Mutating an antibody Fv against a putative Se/S carrier protein-like domain

The target was a putative Se/S carrier protein-like domain-containing protein from Oscillospiraceae.

Target sequence: MERPMILVSSITYALKGRDLLLSYRISSFVERIPHLSKQTGCGYALYVPKKTDEAETILKEAGIRVLGREKRASTI

Starting Fv, numbered sequentially along each chain: VH: QVQLEQSGAEVKKPGSSVKVSCKASGPNFSRGFISWVRQAPGQGLEWMGRIIPVLDMANYAQKFQGRVTFTADKSTATSYMELRSLKSEDTAVYYCARRDPRKFSLGMDVWGLGTTVTVSS VL: DIVMTQSPLSLPVIPGEPASISCRSSQSLLDSKGNNFLDWYLQKPGQSPQLLIYLASNRASGVPDRFSGSGSGTDFTLTISRVEAEDVGVYYCLQATFTPPYTFGGGTKLEIK

The two are predicted to dock like this:
């Protein structure tokens, strides 16, 4: 039902994060998060359906700035 | 098993550069973080920095910032450490080692055999 | 940089007896999830280093049960319950938190009396 999302600071980090996670055979999808805050505007996240905690650890160890976690409802 | 094969020993003059290779073989070689660690004669281990080959992203210990460059060639599964402006104090054995974060920090679980670099006039 | 201090510098032992090696860090290695980012390595004479313990207390694959790691925060111990002749070499701790640089301790040379 809910989709685990790892918030990242930029589209560049989201794309690098996805590529890194794929090399560890962890599937992820880049998603734009509308209206993250007034200061940042839109944000970016990686939807990581499986092994989300391991993925977050891998991203952090690589120096990819993780802003936090969020869960989002599935579309239909 | 993952194995790391390093290039052969080198003798260098002060002021020159050296480039040591580290070739990975076996499954999942692209998943690791490659660290470079050196050991001067009779001394302890010194961490020089690491590279993430899949992203071509490197971090260097402050002591080596500006003198060392790490690169990776994913098509050959080979990482490189180039140390420039060599001094006699750079005489050491240089190791590459893999760190696989998949199991949440497994440490450097695979090590090369080391490459001896001797800097003398 | 996080400073790692090992003691003792040299540790002569009699085979069959226990040994302990201490490692202290200048900053806590404990994260908010309860993990301690401290590794132990052994470098036998003439060999590359080998991983013994990761995350302060987990034995690496193939490491005998006589090796154990303990401690948390800034104070860590490697214990060998019954020293064997093949255990001679230099033991290093390493802090490997998320933010480089990683730093080694100065090493502890384990020798047979």

The structures and effects on binding below came from a prediction model, so they are presumably reasonable guesses, but none was measured.

The first candidate combined VH S30T and P101F, and it ranked lower than the starting Fv. VH S30, in CDR-H1, had only grazed target S23, while VH P101, in CDR-H3, had rested against target Y24 and I58. The mutant could not be placed reliably, so there were no new contacts to explain the drop.

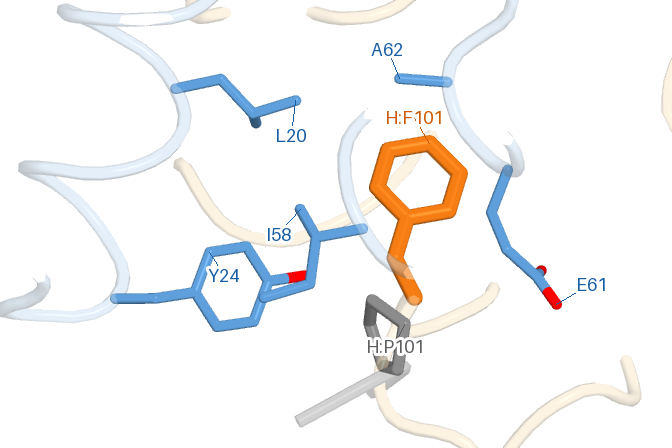
VH P101F near target L20, Y24, I58, E61 and A62, with the old side chain gray, the new one orange and target residues blue. Only one of the repeated predictions is pictured each time, with dashes for its possible hydrogen bonds; the text counts only contacts that most of the models share.

VH N28F with R31V, both in CDR-H1, was predicted to be deleterious. VH N28 had no consistent partner, but VH R31 had lain against target S23 and Y24, hydrogen bonding to Y24 through its backbone. Valine is too short to copy arginine's reach, which may have mattered, though no trustworthy pose emerged to check this.

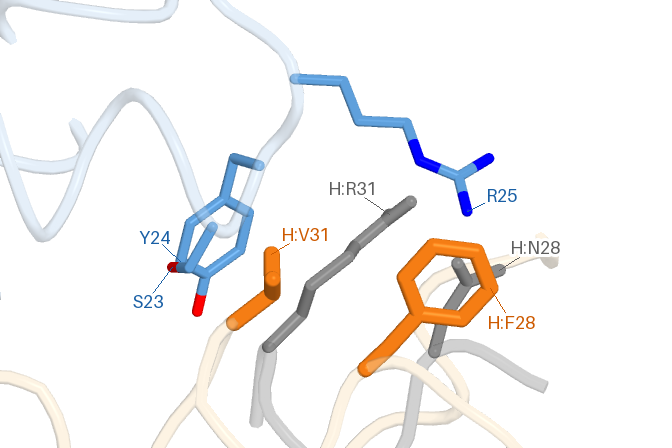
VH R31V and N28F near target S23, Y24 and R25, with the variant laid onto the earlier pose.

In CDR-H2, the pair VH I52T and L55Y underperformed in silico. VH I52 had covered target A62, and VH L55 had sat against target K16 and L20. Both mutations put hydroxyl-bearing side chains on a largely nonpolar patch, a plausible mismatch, but the binding mode was again too uncertain to say.

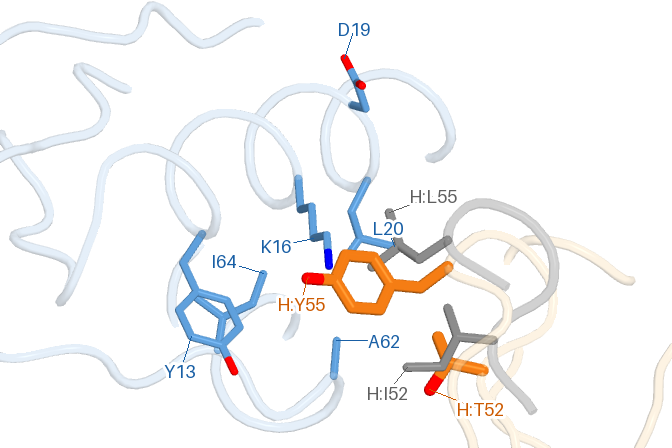
VH L55Y and I52T near target K16, D19, L20, A62 and I64.

VH L55I together with VL F37L was expected to enhance affinity. VH I55 kept the leucine's contacts with target K16 and L20 and added a backbone hydrogen bond to K16. Isoleucine branches closer to the backbone, which may have helped seat CDR-H2 on this helix. VL position 37, in CDR-L1, had no steady contact before or after, though an indirect contribution could not be excluded. This candidate became the parent sequence.

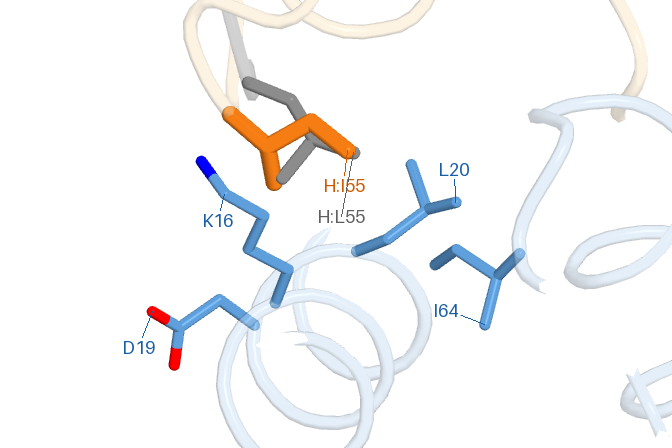
VH L55I beside target K16, D19, L20 and I64.

With VH M57I and VL Y102F, the modelled interaction got weaker. VH M57, in CDR-H2, had reached target G63 in a loop, whereas the shorter isoleucine met target K16 instead. In CDR-L3, VL Y102 had brushed target E61, and phenylalanine, lacking the hydroxyl, lost that touch. Either change could have been responsible.

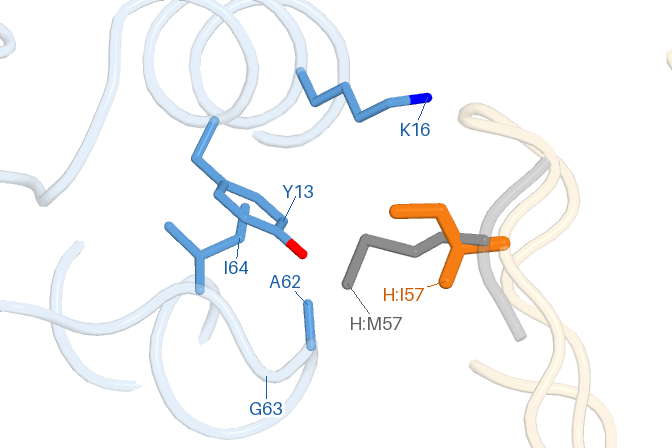
VH M57I near target Y13, K16, A62, G63 and I64.

Three CDR-H3 mutations, VH R102W, F104Y and S105G, were predicted to be neutral as a set. VH position 102 traded contact with target Y24 for R25. VH Y104 kept the phenylalanine's contact with target T57 but lost I58, and VH position 105 stayed at the fringe of target E61. The larger aromatics seemed to rearrange the packing without improving it, and the parent sequence was kept.

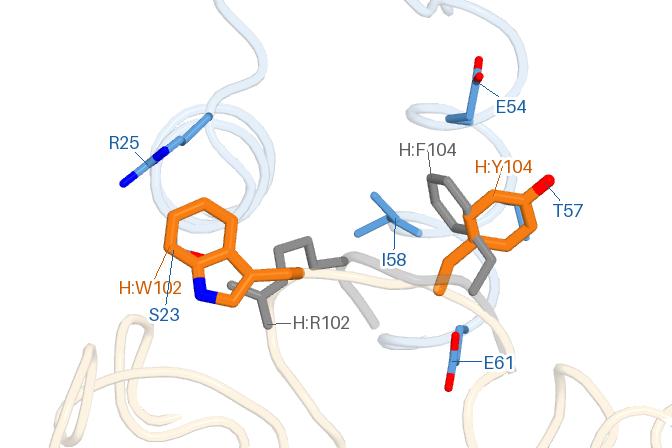
VH R102W and F104Y near target R25, T57, I58 and E61, with the old binder laid onto the new pose.

Pairing VH F33Y with the reversion VH I55L ranked far lower. VH F33, in CDR-H1, had pressed against target E61 and A62, while VH I55 had held target K16 and L20. An added hydroxyl might be hard to accommodate near A62, but without a dependable pose the two mutations' effects could not be untangled.

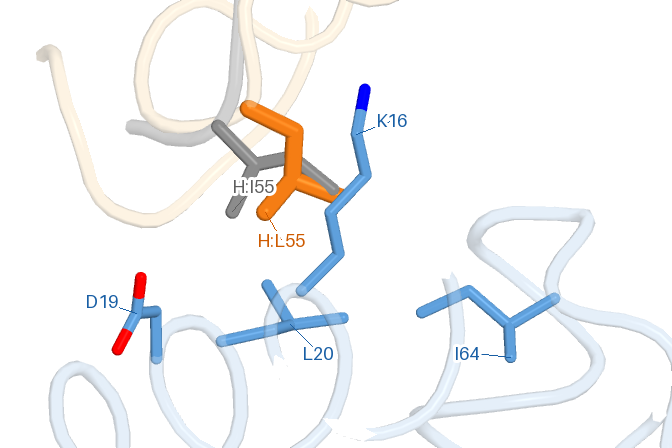
VH I55L beside target K16, D19, L20 and I64.

The combination of VH R99F, VH K103P and VL F98Y outperformed the parent sequence in silico by a wide margin. VH K103 had made no lasting contact, but the proline settled against target E54, T57 and I58. Nearby, VH D100 gained packing and a hydrogen bond with target Y24, and VH P101 gained contact with target I58. Proline restricts the backbone, so it may have held CDR-H3 in a better-fitting shape.

There were losses too. VH F99 gave up the arginine's salt bridge to target E61 and found no new partner, and VL Y98, in CDR-L3, kept target E61 but lost K60. All three mutations entered the parent sequence, with their individual contributions unresolved.

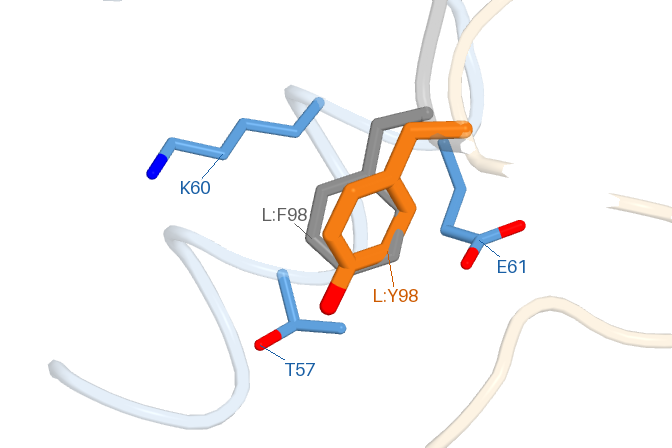
VL F98Y beside target T57, K60 and E61.

VH I55L, VH P103K and VL Y98H together were expected to reduce affinity sharply. VH L55 still touched target K16 and L20 but lacked the backbone hydrogen bond, and VH K103 lost all of the proline's contacts. VH M57 also left target Y13, and VH D100 stopped packing against target Y24. New contacts, including a hydrogen bond from VL H98 to target E61, apparently could not compensate.

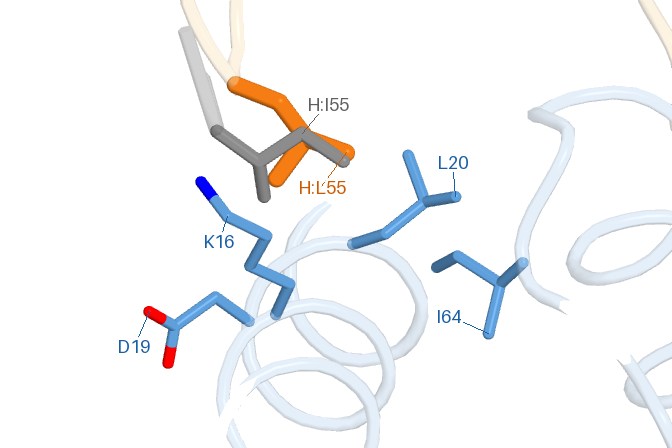
VH I55L near target K16, D19, L20 and I64.

VH G32S, F99K and D100L were predicted to be beneficial in combination. VH K99 restored a salt bridge to target E61, and VH R102 gained a backbone hydrogen bond to the same glutamate. VH S32 and L100 gave up their predecessors' hydrogen bonds to target Y24, and VH P103 lost target I58, but VH R31 now hydrogen bonded to target Y24 and the backbone of S23. Adding a lysine and removing an aspartate made CDR-H3 more positive, which plausibly suited the acidic stretch it faced. This became the parent sequence.

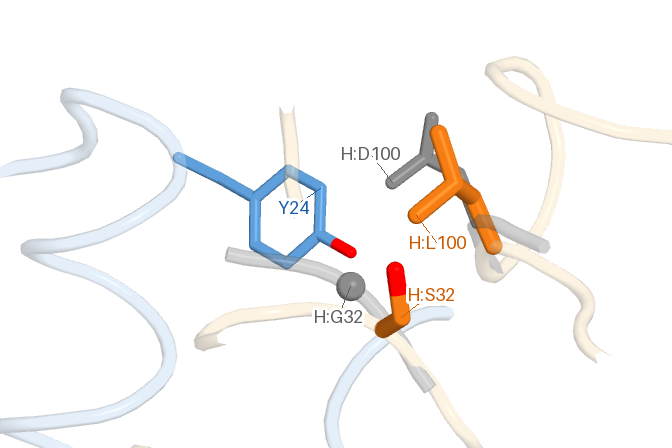
VH D100L and G32S beside target Y24.

The modelled interaction became much weaker with VH R31S and P101F. VH S31 stayed against target S23 and Y24 but lost the arginine's hydrogen bond to the S23 backbone. VH F101 touched more than the proline had, adding target L20 and A62 and a backbone hydrogen bond to Y24. Meanwhile VH F33 lost target A62, VH I55 lost target D19, and VH F104 lost target E54. The bulky ring may have gained its contacts by displacing its neighbours.

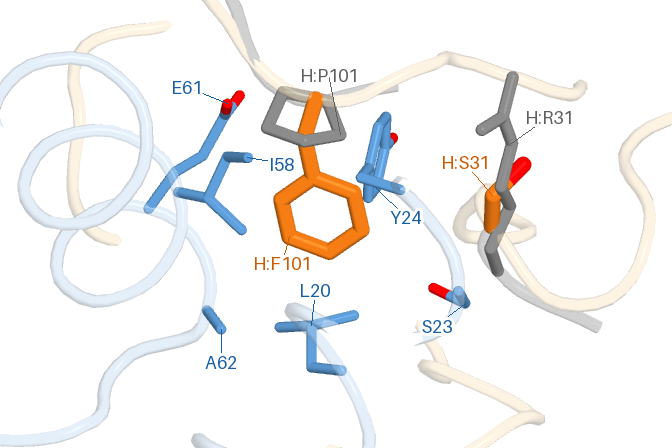
VH P101F and R31S near target L20, S23, Y24, I58, E61 and A62.

A candidate carrying VH I55L, A58T and R102P ranked lower. VH R102 had lain against target T57 and E61, holding E61 by both a salt bridge and a backbone hydrogen bond. Proline has neither a charge nor a backbone NH, and it kept only packing against E61. VH L55 retained the hydrogen bond to target K16, so that bond did not require isoleucine, but it lost target D19. VH position 58, in CDR-H2, stayed off the interface.

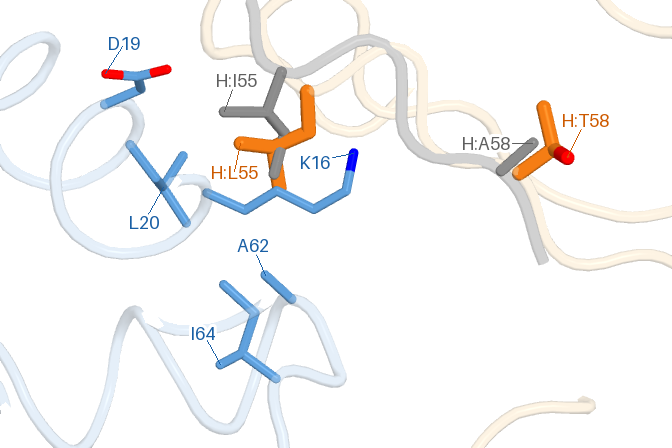
VH I55L and A58T near target K16, D19, L20, A62 and I64.

The double reversion VH I55L and P103K underperformed badly in silico. VH K103 kept contact with target E54 and even formed a salt bridge with it. However, VH L55 again lost target D19, and VH R50, in CDR-H2, lost its hydrogen bond to the backbone of target A62. The contacts hardly explained so large a drop, which suggested that loop shape mattered more than an extra charge pair.

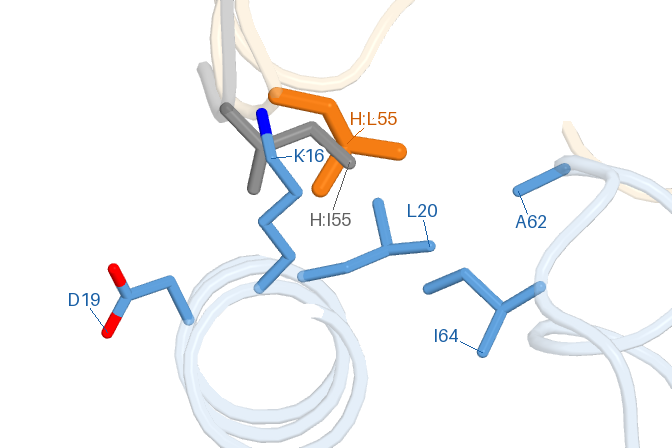
VH I55L among target K16, D19, L20, A62 and I64.

VH R31P, VH R102T and VL K33F were predicted to be deleterious together. VH P31 held on to target Y24 but lost S23. VH T102 hydrogen bonded to target E61 but could not replace the salt bridge. In CDR-L1, VL K33 had hydrogen bonded to target T57, whereas phenylalanine leaned on target D53. Removing three positive charges probably suited this partly acidic surface poorly.

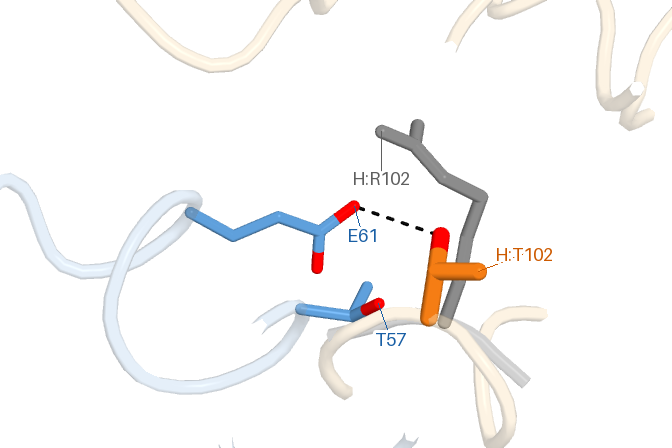
VH R102T beside target T57 and E61.

VL S32G, Y98W and Y102N ranked about level with the parent sequence, which was retained. VL W98 lay against target K60 and E61 just as tyrosine had, suggesting room for different aromatic rings. VL G32, in CDR-L1, and VL N102 lost only glancing contacts with target K60 and E61, respectively.

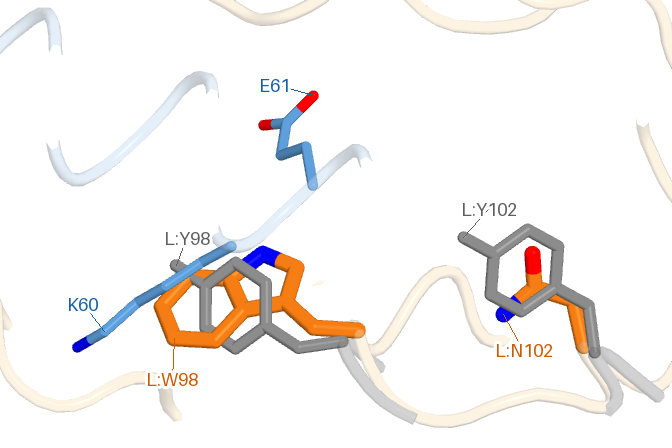
VL Y98W and Y102N near target K60 and E61.

VH M57K with VL K33F was expected to reduce affinity. VH M57 had packed against target Y13 and K16, and lysine exchanged both for a hydrogen bond to the backbone of target A62, perhaps because a positive charge sat poorly beside K16. VL F33, unable to donate the hydrogen bond to target T57, only skimmed target E56, T57 and K60.

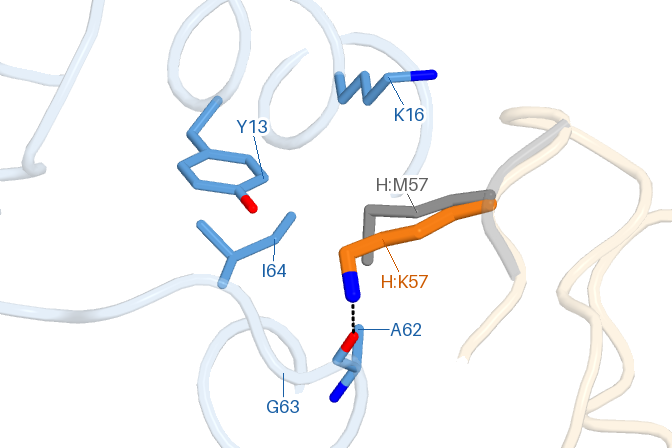
VH M57K near target Y13, K16, A62, G63 and I64.

The best design overall was therefore the parent sequence formed by adding VH G32S, F99K and D100L. Relative to the start, it carried VH G32S, L55I, R99K, D100L and K103P, plus VL F37L and F98Y. It ranked far higher than the starting Fv, and its interface was predicted with confidence.

Final sequence: VH: QVQLEQSGAEVKKPGSSVKVSCKASGPNFSRSFISWVRQAPGQGLEWMGRIIPVIDMANYAQKFQGRVTFTADKSTATSYMELRSLKSEDTAVYYCARKLPRPFSLGMDVWGLGTTVTVSS VL: DIVMTQSPLSLPVIPGEPASISCRSSQSLLDSKGNNLLDWYLQKPGQSPQLLIYLASNRASGVPDRFSGSGSGTDFTLTISRVEAEDVGVYYCLQATYTPPYTFGGGTKLEIK

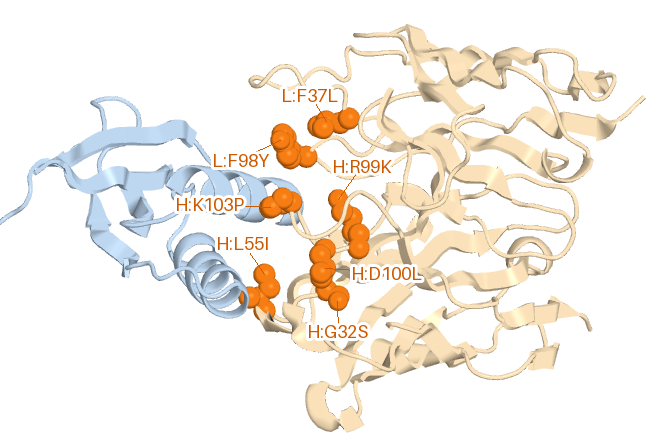
The final complex, with the target pale blue, the binder pale orange and side chains that differ from the start as orange spheres.

For this target, the predictions favored positive charge and hydrogen bond donors around target E61. VH K99 and R102 formed salt bridges with it, VH R50 bonded to the backbone of target E61 and A62, and VL K33 bonded to nearby target T57. Aromatic rings at VH 33 and VL 98 packed alongside, with tyrosine or tryptophan apparently acceptable at VL 98.

Around target Y13, K16, L20 and A62, the predictions favored nonpolar side chains: VH I52, V54, I55 and M57. Target S23 and Y24 suited the long, hydrogen bonding VH R31. In CDR-H3, prolines at VH 101 and 103, followed by VH F104, fitted against target Y24, E54 and I58.

The changes to avoid were phenylalanine at VH 101 or VL 33, a return to leucine at VH 55 or lysine at VH 103, replacing VH R31 or M57, and removing the charge from VH R102 once it engaged target E61. Each was tested only alongside other mutations, so these remain inferences. Extra contacts were not enough when the packing around them was disturbed.